# Mutating a nanobody against a Streptococcus suis DUF1642 protein

The target was the DUF1642 domain-containing protein of Streptococcus suis.

Target sequence: AWLDGYEVEQEQLYTVEIPNNGGTLILACINHAIKLVDGNKHLPGKFTKESIEYAGFDWALKWAKPAEVE

Starting nanobody, numbered sequentially along the chain: QVQLVESGGGLVRTGGSLRLSCAASGSISSLSITKWYRQAPGLQREWIATIIDNDNTAYASSVEGRFTGSRENEETVYLYLNNLEPEDTAVYYCEVFDVRDDRSYWGQGTQVTVSS

Every structure here was predicted, and every binding outcome was inferred from those models rather than measured.

## Round 1

What I to V at position 33 and R to S at position 100 produced was tighter predicted binding. In CDR1, I33 had rested on target W59, whereas the shorter valine only grazed target L25, L36 and W59. In CDR3, serine gave up the arginine's marginal contact with target D38. These lighter contacts did not explain the gain. Both mutations entered the baseline.

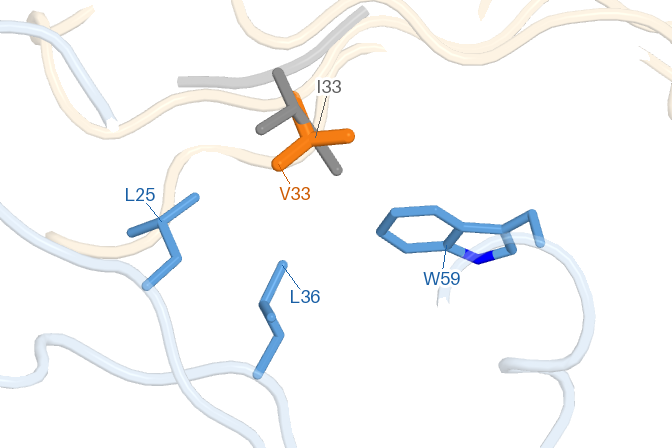
I to V at position 33 near target L25, L36 and W59, with the old side chain gray, the new one orange and target residues blue. These views use one predicted model apiece and draw its polar contacts as dashes; the text follows the consensus of the predictions, so the two can differ.

## Round 2

Following L to F at position 31, K to T at position 35 and F to Y at position 97, the modelled complex was far less stable. Nanobody L31 had lain against target L25 and D38, nanobody K35 against target W59, and F97 against target L36. The variant could not be placed reliably, leaving no new contacts to interpret, and the baseline stood.

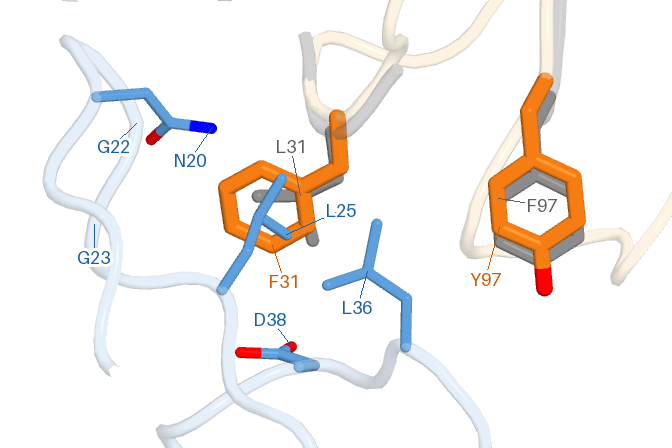
L to F at position 31 and F to Y at position 97, with target L25, L36 and D38.

## Round 3

With V to I at position 33, T to E at position 57 and F to Y at position 97, predicted binding went down. Isoleucine returned to target W59, glutamate kept the backbone hydrogen bond to target K62, and tyrosine still met target L36. A hydroxyl near that leucine may have been costly to bury, but the contacts showed no clear culprit. None of the three was kept.

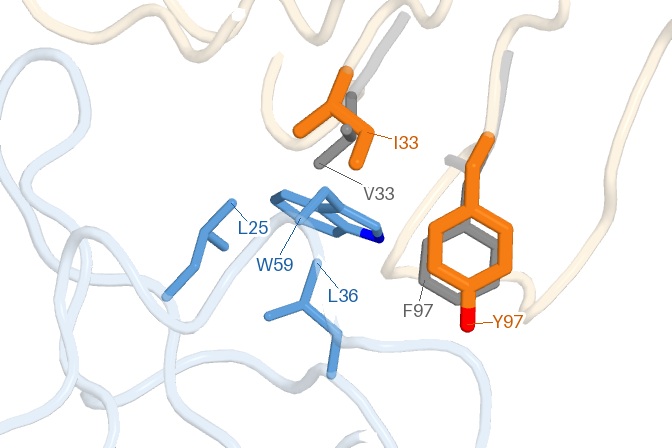
V to I at position 33 and F to Y at position 97, with target L25, L36 and W59.

## Round 4

Our calculations indicated that L to I at position 31 with D to N at position 53 favored complex formation. Isoleucine preserved the packing against target L25 and D38. In CDR2, D53 had only skimmed the surface, but asparagine hydrogen-bonded to target N20 and the backbone of target P19, while nanobody N56 stopped packing against that proline.

An amide can donate a hydrogen bond to a backbone carbonyl, which a carboxylate cannot. That was a plausible source of the gain, although neither mutation was tested alone. The pair joined the baseline.

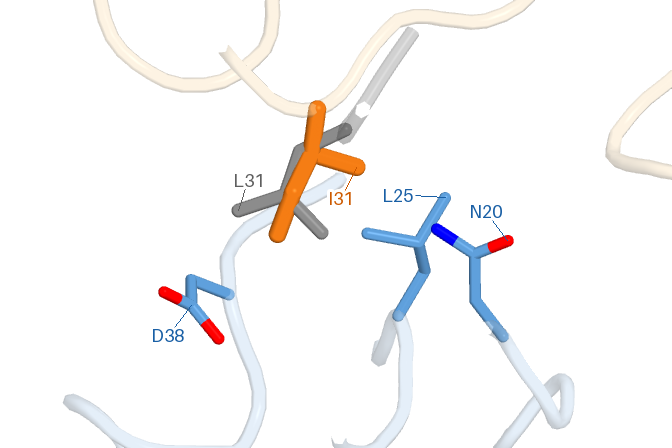
L to I at position 31, with target N20, L25 and D38.

## Round 5

The variant with I to L at position 52, N to S at position 56 and V to S at position 99 showed far poorer predicted binding and was dropped. I52 had nestled among target I18, N20, L25 and W59; leucine reached only I18 and W63. S56 lost the asparagine's hydrogen bonds to target P19 and W63, and S99 lost the valine's hydrophobic packing against target L25 and V37.

The nanobody also shifted. Its N53 traded the bond to target P19 for new ones to N20 and N21, and its D102 lost a salt bridge to target K35.

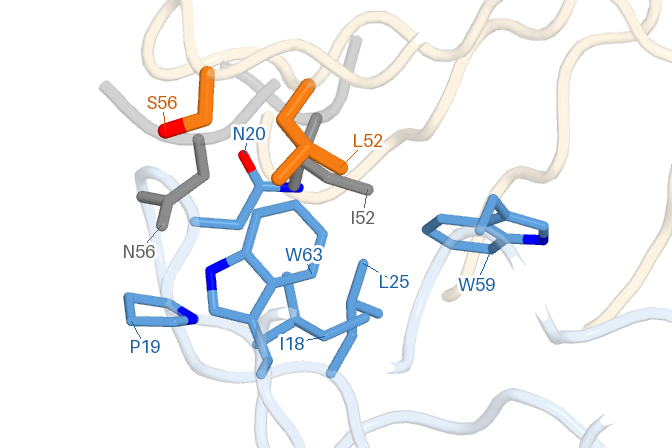
I to L at position 52 and N to S at position 56, with target I18, P19, W59 and W63.

## Round 6

Under N to V at position 56, T to F at position 57 and D to E at position 102, computed binding was far worse, and the baseline stayed. No dependable pose emerged. Valine's side chain could not have replaced the hydrogen bonds to target P19 and W63, but the other mutations might also have disturbed the links to target K62 and K35.

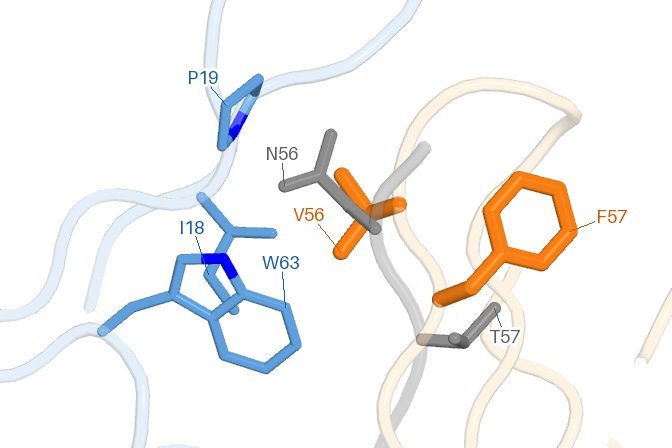
N to V at position 56 and T to F at position 57, with target I18, P19 and W63.

## Round 7

I to F at position 31 and S to T at position 104 produced weaker predicted binding, and neither was retained. Phenylalanine kept the contact with target D38 but lost target L25, while position 104 stayed off the interface. The ring probably fitted this spot less well than a branched aliphatic chain.

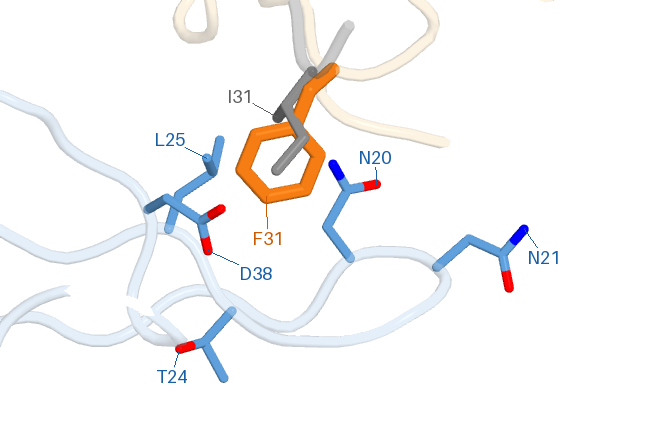
I to F at position 31, with target N20, L25 and D38.

## Round 8

Following A to I at position 58 and V to S at position 99, the predicted complex was much less stable, with no trustworthy pose, and the baseline held. A58 had sat against target W63, possibly with little room for anything larger. Serine again removed the nonpolar side chain that had covered target L25 and V37. Either change could have been responsible.

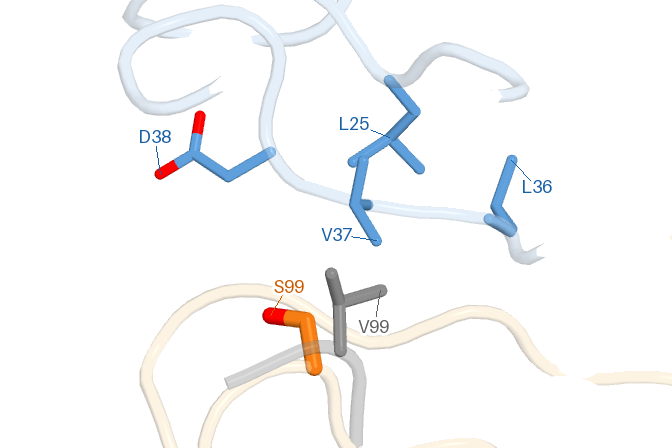
V to S at position 99, laid onto the earlier design's pose, with target L25, L36, V37 and D38.

## Round 9

What happened to predicted binding with I to V at position 28, S to N at position 32 and T to F at position 34 was that it went up. None of these CDR1 positions engaged the target consistently, before or after, and nanobody I31 actually eased away from target L25. The contacts offered no explanation, though an effect on loop shape was conceivable. All three passed into the baseline.

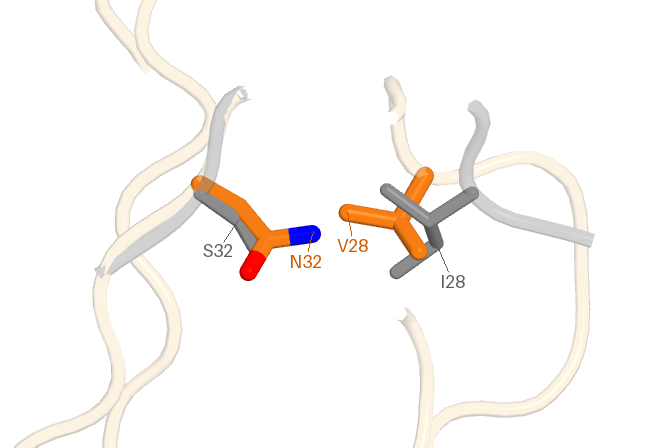
I to V at position 28 and S to N at position 32, with no target residue close enough to draw.

## Round 10

Our calculations indicated that I to F at position 31, N to S at position 56 and F to L at position 97 disfavored complex formation. F31 pressed on target D38, which isoleucine had only brushed, and L97 stayed on target L36, joined by nanobody V99. S56 kept the hydrogen bond to the target P19 backbone but lost its packing against target I18 and W63 and its bond to the latter. Serine may have been too short to bridge those residues. The baseline was unchanged.

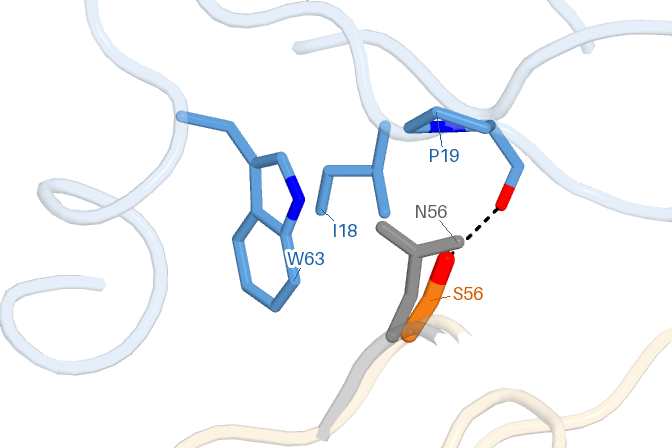
N to S at position 56, with target I18, P19 and W63.

## Round 11

The variant carrying N to I at position 56, A to E at position 58 and D to W at position 102 showed much poorer modelled binding and was discarded. Its placement was too uncertain to read. Chemically, it had lost the amide that bonded to target P19 and W63 and the charge that paired with target K35, and it carried a carboxylate where a methyl had met target W63.

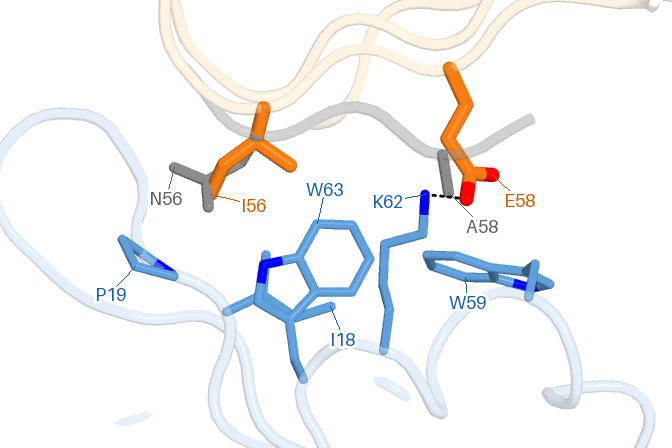
N to I at position 56 and A to E at position 58, with target P19, K62 and W63.

## Round 12

Under V to I at position 28 and R to A at position 103, predicted binding was essentially unaffected, so the baseline remained. Neither position made lasting contact with the target in either form. Since this reversed one mutation from round 9, that earlier gain more likely came from position 32, position 34 or both.

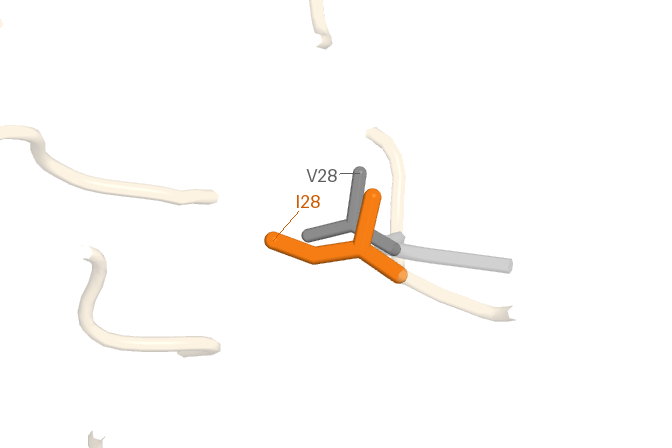
V to I at position 28, with no target residue near enough to show.

## Round 13

What I to W at position 31 and F to V at position 97 produced was weaker computed binding. Where isoleucine had made only glancing contact, tryptophan spread across target G22, G23, T24, L25 and D38. V97, however, no longer reached target L36, although nanobody V99 picked up that contact. The wider footprint apparently did not compensate, or was itself unfavorable, and the pair was left behind.

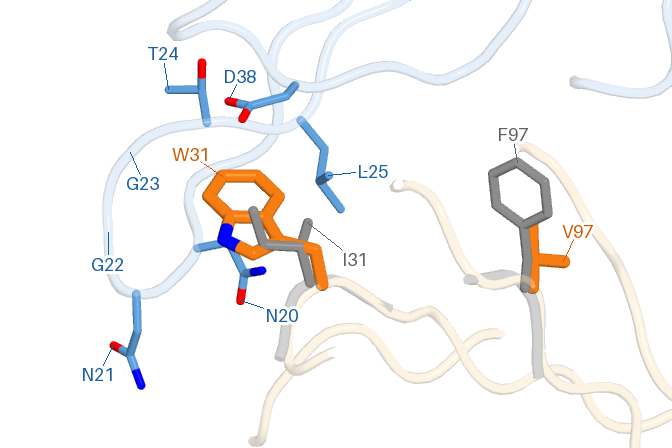
I to W at position 31 and F to V at position 97, with target G22, G23, T24, L25 and D38.

## Round 14

Following V to P at position 33 and F to M at position 97, the modelled complex was less stable. Proline sat more firmly on target L25 and L36 than valine had, and methionine still met L36. Nanobody S30 gained a backbone hydrogen bond to target N20 and nanobody I31 settled onto target L25 and D38, but V99 lost target V37. Backbone strain from proline, or the missing aromatic ring, may have outweighed the added contacts. The baseline stood.

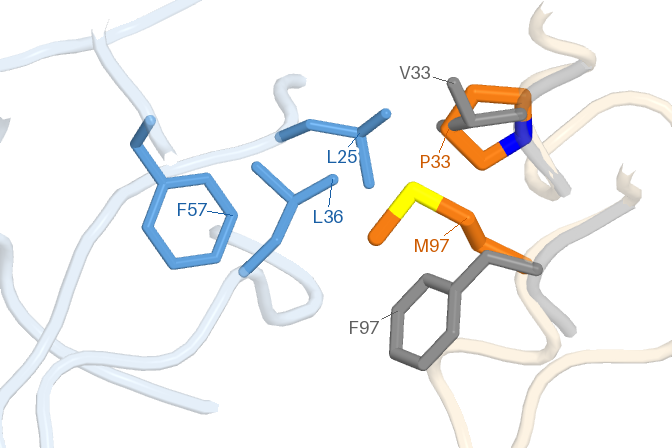
V to P at position 33 and F to M at position 97, with target L25, L36 and F57.

## Round 15

With I to L at position 31, V to I at position 33 and F to D at position 97, expected binding went down, and none was adopted. The CDR1 contacts firmed up, L31 against target L25 and D38, and I33 against target L36 and W59. Aspartate let go of target L36, which nanobody V99 now touched. A small charged group seemed a poor substitute for a ring on that hydrophobic surface.

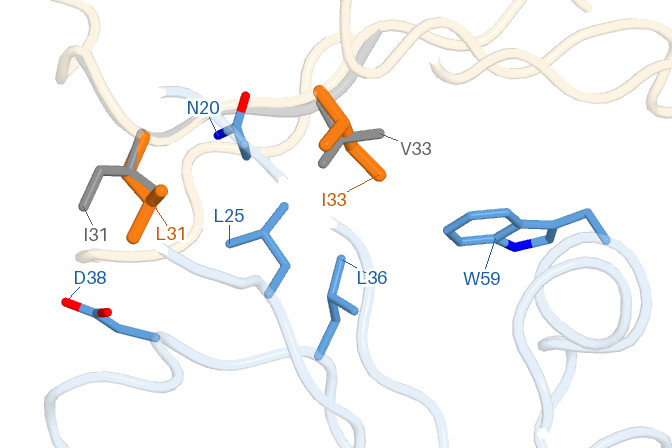
I to L at position 31 and V to I at position 33, with target L25, L36, D38 and W59.

## Round 16

Our calculations indicated that N to Y at position 56 with D to N at position 102 strongly disfavored complex formation, and the baseline stayed. The model found no convincing orientation. Tyrosine may have crowded the space by target I18, P19 and W63, while a neutral N102 could not have formed the salt bridge to target K35.

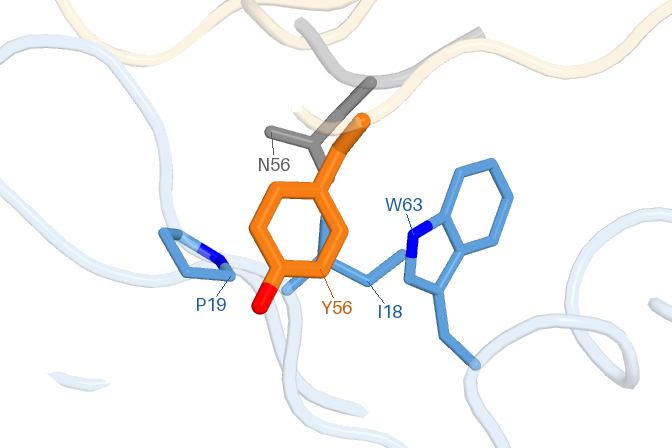
N to Y at position 56, with target I18, P19 and W63.

## Round 17

The variant with T to S at position 50 and I to V at position 52 showed roughly unchanged predicted binding. Serine still lay against target W59. Valine held target I18 and N20 but lost L25 and W59, while nanobody N56 gained packing against target P19. Removing one carbon from each side chain thus seemed tolerable, but the variant did not replace the baseline.

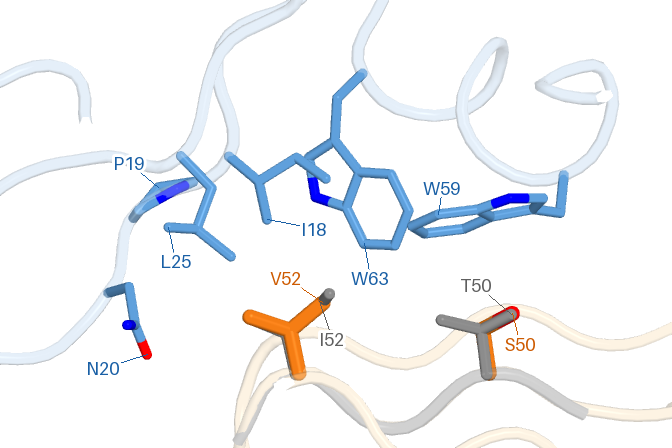
I to V at position 52 and T to S at position 50, with target I18, N20, L25 and W59.

## Round 18

Under F to W at position 34 and N to S at position 53, computed binding was much worse, and both were rejected. Serine lost the hydrogen bonds to target P19 and N20, consistent with the proposed role of N53 in round 4. Nanobody I52 also came off target W59, and N56 off target I18. W34, like F34, made no sustained target contact, but its bulk could have acted indirectly.

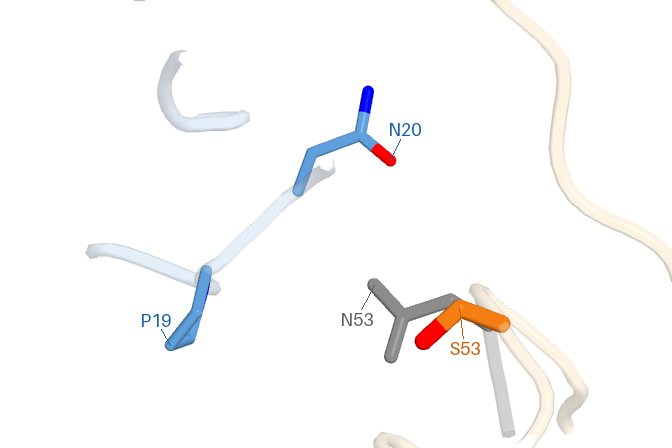
N to S at position 53, with target P19 and N20.

## Round 19

Following T to S at position 50 and A to N at position 58, the predicted complex was far less stable and had no reliable pose, so the baseline held. T50 had touched target W59, and A58 target W63. Because S50 had been tolerated in round 17, albeit alongside V52, suspicion fell on the larger, polar N58.

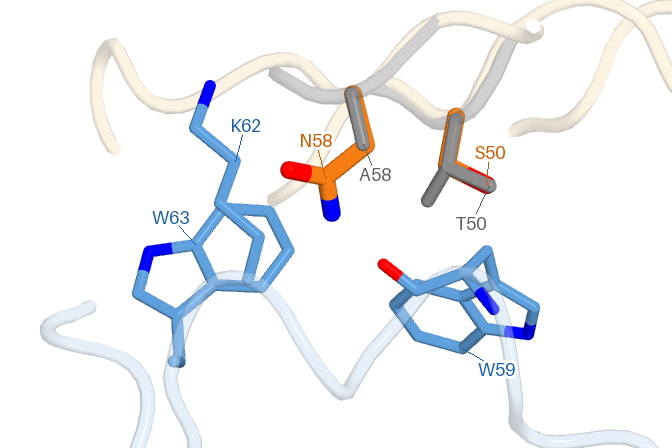
A to N at position 58 and T to S at position 50, laid onto the earlier design's pose, with target W59, K62 and W63.

## The final design and what the predictions favored

The best design was the round 9 baseline, carrying V28, I31, N32, V33, F34, N53 and S100. It was predicted to bind far better than the starting nanobody, through a confidently modelled interface.

Final sequence: QVQLVESGGGLVRTGGSLRLSCAASGSVSSINVFKWYRQAPGLQREWIATIINNDNTAYASSVEGRFTGSRENEETVYLYLNNLEPEDTAVYYCEVFDVSDDRSYWGQGTQVTVSS

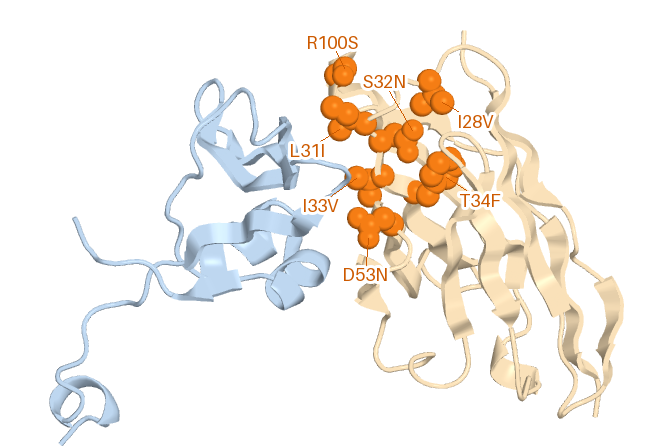
The whole final complex, with the target pale blue, the nanobody pale orange and side chains that differ from the start as orange spheres.

The predictions favored a nanobody that covered the target's hydrophobic strand residues and two helical tryptophans, with well-placed polar groups alongside. Since mutations always came in groups, each preference remained an inference.

CDR2 carried most of the interface. It did best with isoleucine or valine at 52 against target I18 and N20, asparagines at 53 and 56 bonding to target P19, N20 and W63, and a small alanine at 58 against target W63. Framework W47 and threonine or serine at 50 covered target W59, while the T57 backbone bonded to target K62. In CDR3, the models preferred F97 on target L36, V99 on target L25 and V37, and an acidic D102 opposite target K35. CDR1 fared best with modest aliphatic residues at 31 and 33, despite their light contacts.

The predictions argued against aromatics at 31, bulk at 58, serine at 99, and replacing N53, N56, F97 or D102, even when a variant gained contacts elsewhere.